# A minibinder against a Tctex-1 family protein

The starting design is a 76-residue minibinder that lays its first strand along a strand and helix of the target, a Tctex-1 family protein from Parabasalia. Its two helices rest on the neighbouring face of the target's sheet. All structures and outcomes here come from computation, not from measured affinities.

Target sequence: MSAPKFETDAVRSITDQSIQSTLNNQVYDHSAVNKWSSEILEMTLRTLCERFPAYKFVSQCLILQKAGGGLHVSSSCYWDSNSDGMVTVRWENESMHCIVSIYGLAVQ

Starting binder: SKVIVVKMMVTRRELKRVIRKLERRLERMIEEAEDEEAEEEVENLKIVIRMLRRVLREIKDEDKEVTINATEEVPQ

Predicted starting complex, target first:
């Protein structure tokens, strides 16, 4: 049995599309952040689980208001093994940043 | 403030493996952290692991699939 390969570009694209679908044309609203975060992750996880059934995904979503100063931006893809992977997706519009981290773990 | 949301579908057996893998990754991230952003990622992963361990304590059946839906608000 060959180990599954973590498809970094597909995970990034799926995540980005989910963020766009939820946050496009929205202005930061603190009362909506939990709802938006949940919608982004539910949409993302549904697609990832359908497409990559050999993986379990851990995800987190951070939505921050822009305050006129810069947010320090980091993006990394870090491999713990050939099968496991991590993607951080950063998105922004004029009023907010959204950072989603997806950990894919080949759990057998 | 920031909001961390964790969603996954797992059995108890799978959740134990997920937590072990995340703990190993956390160890590496701590050793390699060199700036404030890396330290923030370390703290975020610690929160995720804590949330998952809390859920693990509540699951009894080793092979029944359970949906985890957890949210934490973190002050900045």
């Amino acid at each position: 049995m060959s180990a599954p390969k973590f498809e970094t570009d597909a995970v990034r694209s799926i995540t980005d599309q989910s963020i766009q679908s939820t946050l496009n044309n929205q202005v930061y609203d603190h009362s909506a952040v939990n709802k938006w975060s949940s919608e982004i992750l539910e949409m993302t996880l549904r697609t990832l689980c359908e497409r990559f059934p050999a993986y379990k995904f851990v995800s987190q979503c951070l939505i921050l208001q822009k305050a006129g100063g810069g947010l320090h931006v980091s993006s990394s893809c870090y491999w713990d093994s050939n099968s496991d992977g991590m993607v951080t997706v950063r998105w922004e519009n004029e009023s907010m940043h959204c950072i989603v981290s997806i950990y894919g773990l080949a759990v057998q | 403030s920031k909001v961390i949301v964790v969603k996954m579908m797992v059995t108890r057996r799978e959740l134990k493996r997920v937590i072990r893998k995340l703990e190993r990754r956390l160890e590496r991230m701590i050793e390699e952290a060199e700036d404030e952003e890396a330290e923030e990622e370390v703290e975020n992963l610690k929160i995720v692991i804590r949330m998952l361990r809390r859920v693990l304590r509540e699951i009894k059946d080793e092979d029944k699939e359970v949906t985890i839906n957890a949210t934490e608000e973190v002050p900045q």

Substitutions are always in the binder, and each mutant is made from, and compared with, the best design so far.

## The first strand and the helix contacts

With V5I and E37D, the binder is predicted to perform like the starting design. I5 keeps valine's contact with target L41, adds S38 and pairs its backbone with S59. The shorter D37 leaves target H72 and S74 for a salt bridge with R90.

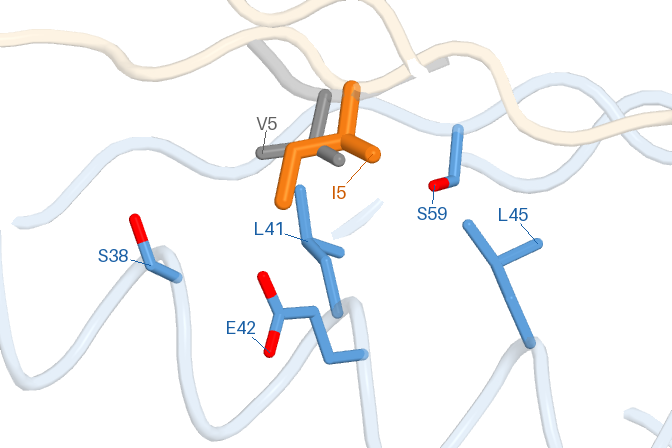
V5I near target S38, L41 and S59, with the old binder overlaid on the new pose (old side chain gray, new orange, target blue). Here and below, any dashes link polar atoms that lie close in one sampled model; the description keeps to bonds found in a majority of the models.

Here E32P and E37Y keep predicted binding steady. Proline gives up the hydrogen bond from E32 to target Y78, while Y37 lies against target H72 and V73 instead of H72 and S74.

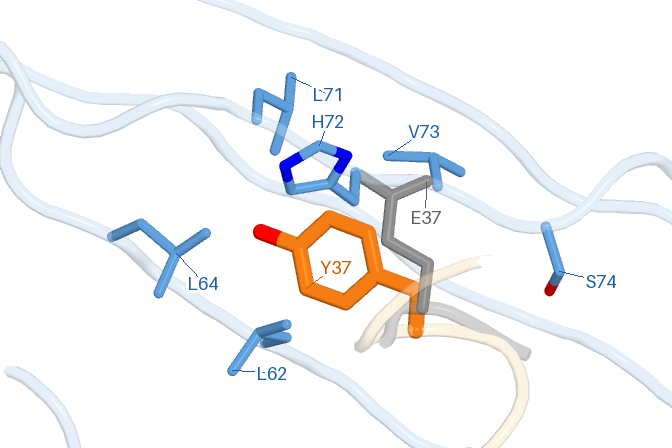
E37Y near target H72, V73 and S74, with the old binder overlaid on the new pose.

K2R with E32R is expected to leave binding as is. Arginine rests on target L62 as lysine did. Position 32 again loses target Y78, suggesting that this hydrogen bond is dispensable.

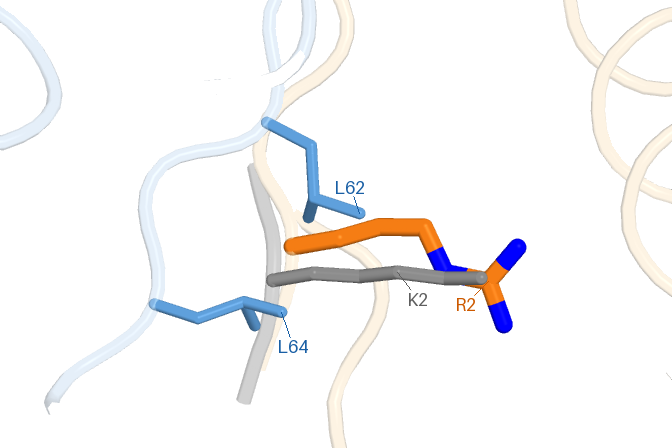
K2R beside target L62 and L64.

The binder is altered by I4A and E14K, and its modelled grip loosens. A4 touches target Q60, but K14 cannot keep glutamate's salt bridge to target K56, and binder V10 loses K56 too. Disturbing this patch may be the cost, though neither substitution is isolated.

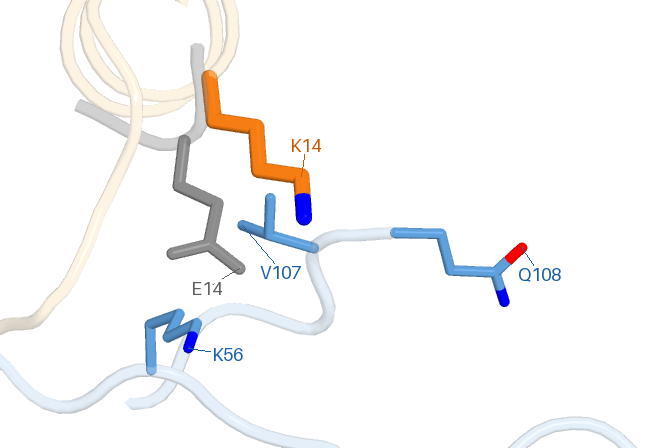
E14K near target K56, V107 and Q108.

Given I4T and R25M, the binder is predicted to outperform the starting design by a wide margin. T4 hydrogen-bonds to target Q60, which isoleucine only grazed. M25 drops arginine's hydrogen bond to the backbone of target Y78 but lies against Y78, G85 and M86, a surface that plausibly suits a flexible, uncharged chain. The credit cannot be divided, and both substitutions are carried forward.

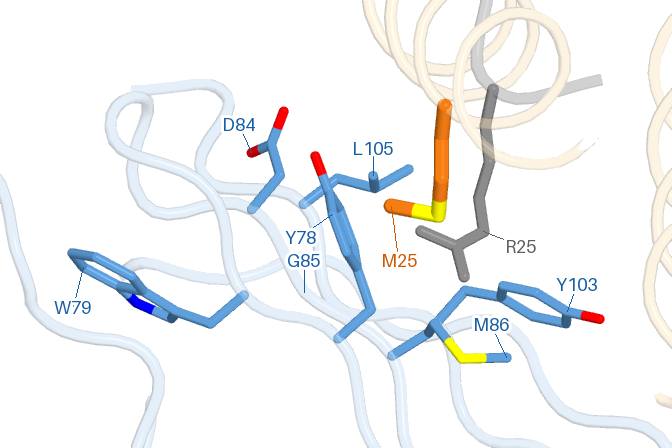
R25M among target Y78, G85 and M86.

## The strand pairing

Here V6I and K7L raise predicted binding greatly. V6 hardly reached the target, whereas I6 sits against target L41 and L45 and pairs its backbone with S59. Position 7 trades a salt bridge with target E42 for packing on V58.

The strand appears to slide by one residue, since T4 takes over the backbone bond from binder V3 to target C61. Neighbouring side chains on a strand point opposite ways, so this arrangement plausibly gives both the target's helix and its sheet a hydrophobic partner. The pair is kept, making this mutant the best design so far.

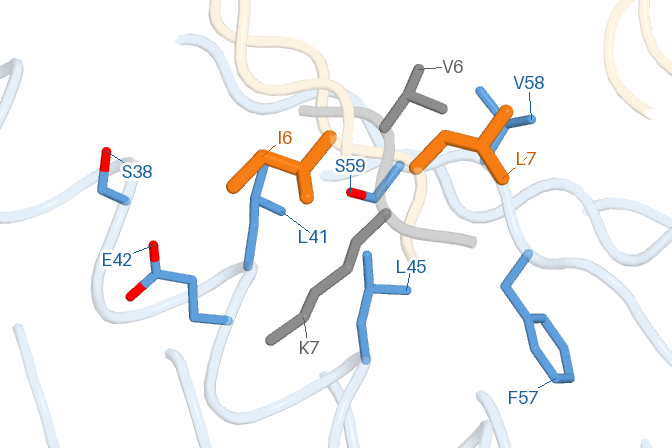
V6I and K7L along target L41, L45, V58 and S59.

T4I with M8F is expected to leave binding about where it is. I4 keeps threonine's contacts and adds target N34, while F8 reaches beyond target E42 and L45 to R46 and C49. The extra packing brings no evident gain, and threonine seems inessential here.

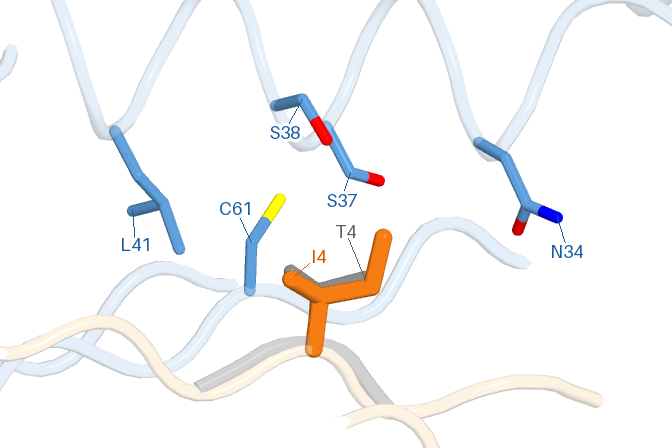
T4I near target N34, S37, L41 and C61.

The binder receives M9E and V10D, which loosen its predicted hold. Position 9 keeps its backbone bond to target K56. D10 forms a salt bridge with that lysine, which valine only brushed, but binder E14 loses its own. Acidic residues may also sit poorly in this strand, although the contacts do not settle the cause.

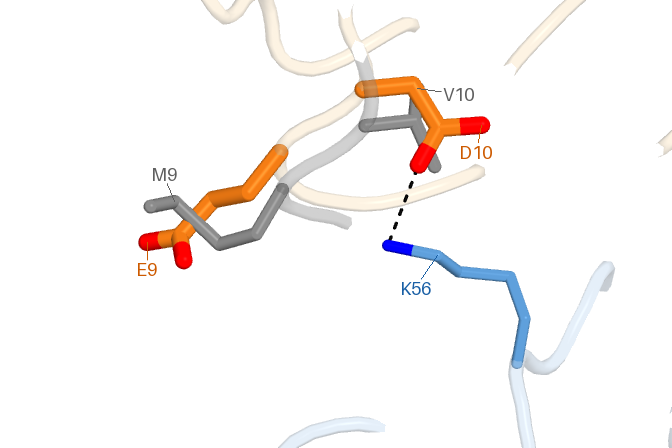
M9E and V10D beside target K56.

## The sheet face and its borders

Carrying E37L and N44F, the binder is predicted to match the best design so far. L37 gives up the salt bridge to target R90. F44 still rests on target Q60 and adds I99, but loses a backbone hydrogen bond. Gains and losses may cancel.

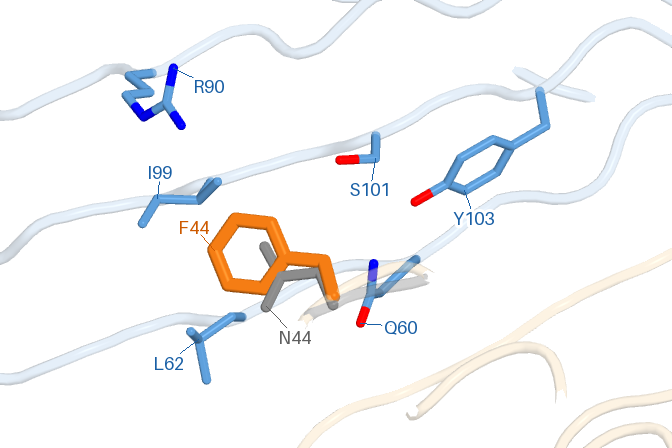
N44F near target Q60 and I99.

Here L7I and E40G hold computed binding level. Isoleucine covers target V58 as leucine does, and E40 was scarcely touching target R90, so glycine removes little from the interface.

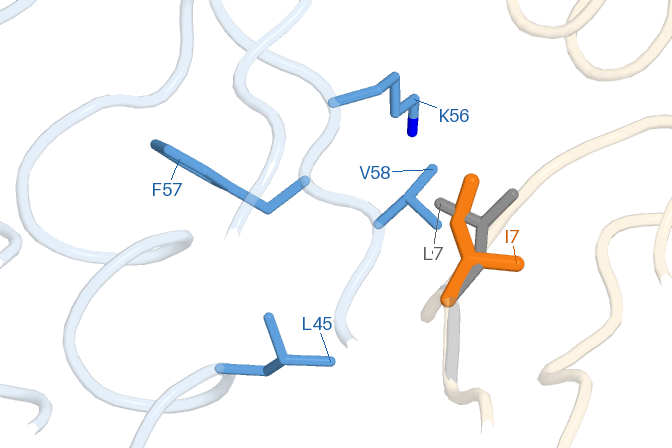
L7I beside target V58.

S1A with M25K is expected to make little difference to binding. Either residue at position 1 only skims target L62 and L64. K25 rests on target M86 in place of Y78, D84, G85 and Y103, so this site apparently tolerates a positive charge.

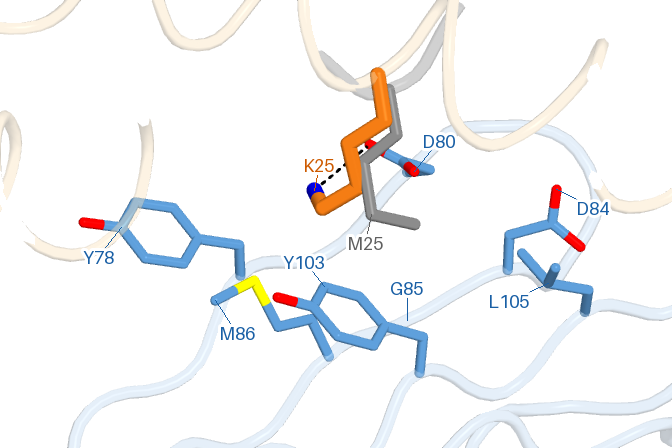
M25K near target Y78, D84, M86 and Y103.

The binder is changed by E14Q and R17H, and its modelled grip stays as it was. Q14 loses the salt bridge to target K56, while H17 settles on target V107, which arginine merely grazed. That salt bridge looks optional in this design.

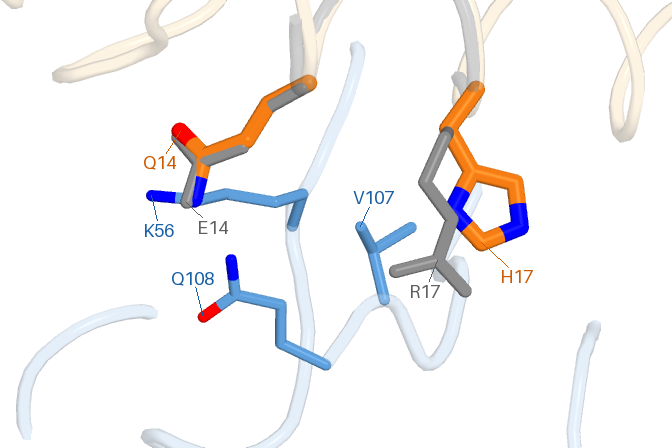
E14Q and R17H near target K56, V107 and Q108.

With R28P and N44K, predicted performance resembles that of the best design so far. Proline loses the salt bridge to target D80. K44 keeps the backbone bond to target Q60 and hydrogen-bonds to S101, but approaches the like charge of R90.

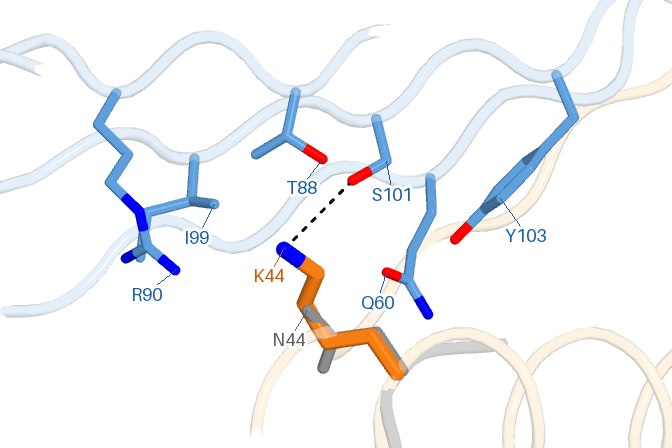
N44K near target Q60, R90 and S101.

Here K2V and L7I leave predicted binding steady. V2 finds target V33, where lysine had only glancing contacts nearby, and I7 again covers target V58.

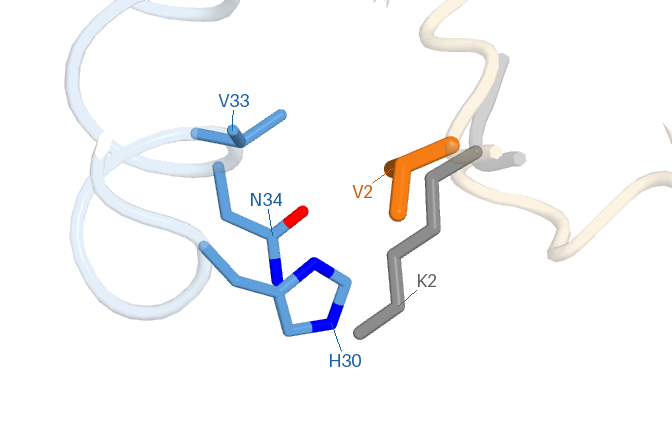
K2V near target V33 and N34.

E14M with M25N is expected to preserve binding. M14 replaces the salt bridge with packing on target K56 and V107. N25 exchanges methionine's contacts for packing on target W79 and a hydrogen bond to D84, so a hydrophobic side chain seems unnecessary here.

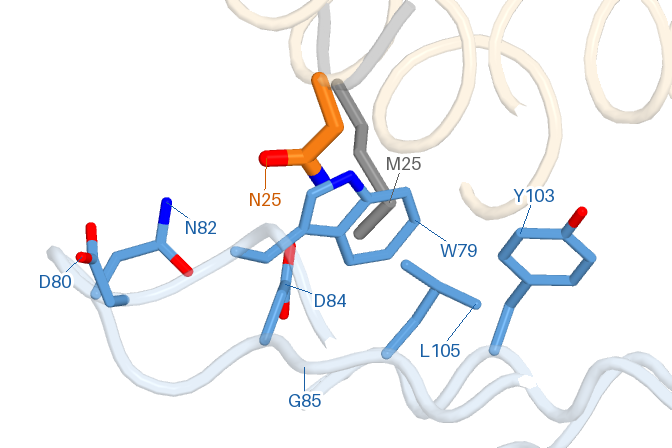
M25N near target W79 and D84.

The binder takes I6L and E41Q, with its predicted hold unchanged. L6 retains target L41, L45 and the backbone pairing with S59, and adds E42. Q41 keeps target S76 and M86 but, being neutral, loses the salt bridge to R90.

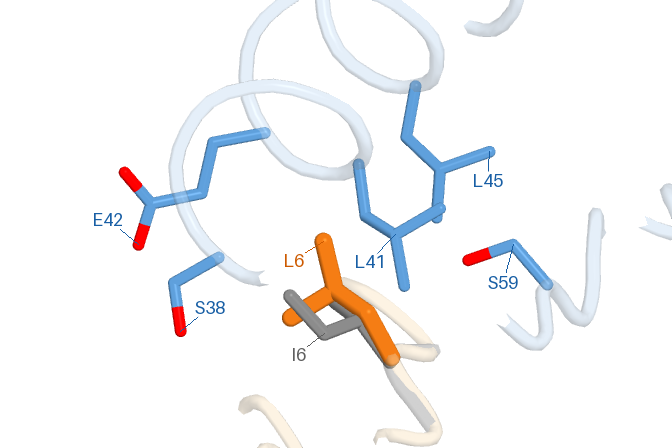
I6L beside target L41, L45 and S59.

Bearing E14R and R17I, the binder is predicted to equal the best design so far. R14 leaves target K56 for the backbone of Q108, and I17 packs against target V107. A positive charge at position 14 is therefore not always harmful, which cautions against blaming charge alone for the E14K mutant.

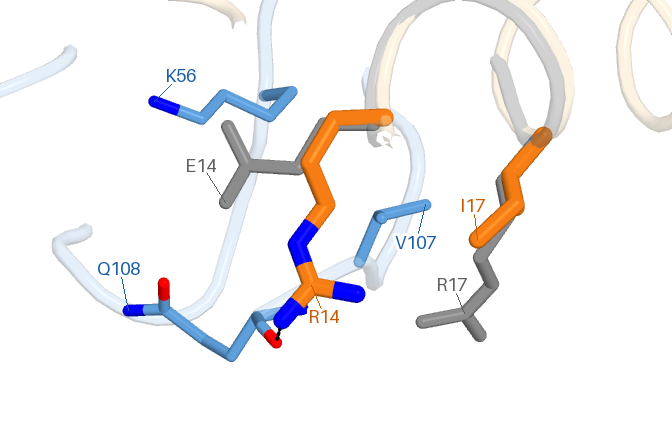
E14R and R17I near target K56, V107 and Q108.

Here L7M and E41L keep computed binding much the same. M7 still covers target V58 and also reaches K56. L41 of the binder abandons glutamate's contacts with target S76, M86 and R90 to rest on T88.

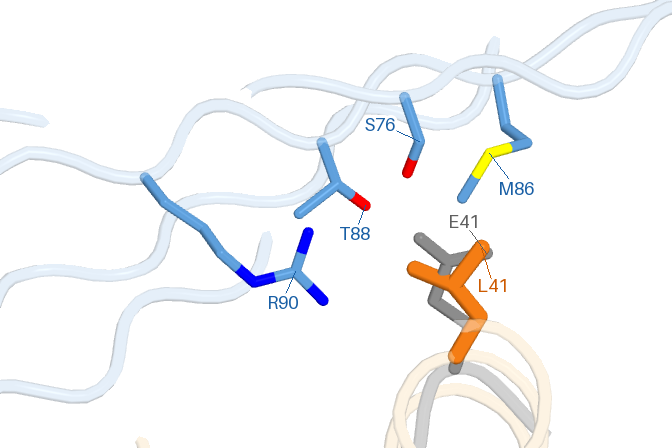
E41L among target S76, M86, T88 and R90.

## The whole interface

The best design overall carries I4T, V6I, K7L and R25M. It is predicted to bind far better than the start, with a confidently modelled interface.

Final binder: SKVTVILMMVTRRELKRVIRKLERMLERMIEEAEDEEAEEEVENLKIVIRMLRRVLREIKDEDKEVTINATEEVPQ

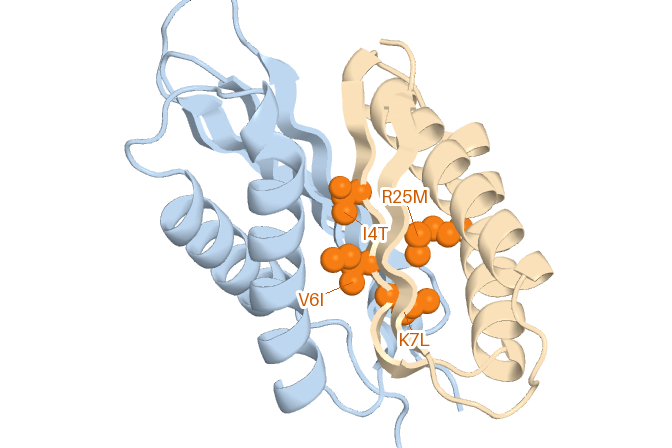
The final complex, with the target pale blue, the binder pale orange and substituted side chains as orange spheres.

The predictions favor a binder strand whose backbone bonds to target C61, S59 and K56 through positions 4, 6 and 9. Its side chains should be hydrophobic on both faces: isoleucine or leucine at 6 against target L41 and L45, methionine or phenylalanine at 8 against L45, and leucine, isoleucine or methionine at 7 over V58. Threonine and isoleucine both fit at 4.

In the model, binder V18, L22 and L45 cover target L105 and Y103, and binder K21 pairs with target D84, though none of these is varied. Methionine at 25 arrives with a large predicted gain, yet lysine and asparagine are also accepted. The salt bridges from binder positions 14, 28, 37 and 41 each appear expendable.

The combinations the predictions disfavor are I4A with E14K, and acidic residues at both 9 and 10. Each disturbs the contacts around target K56.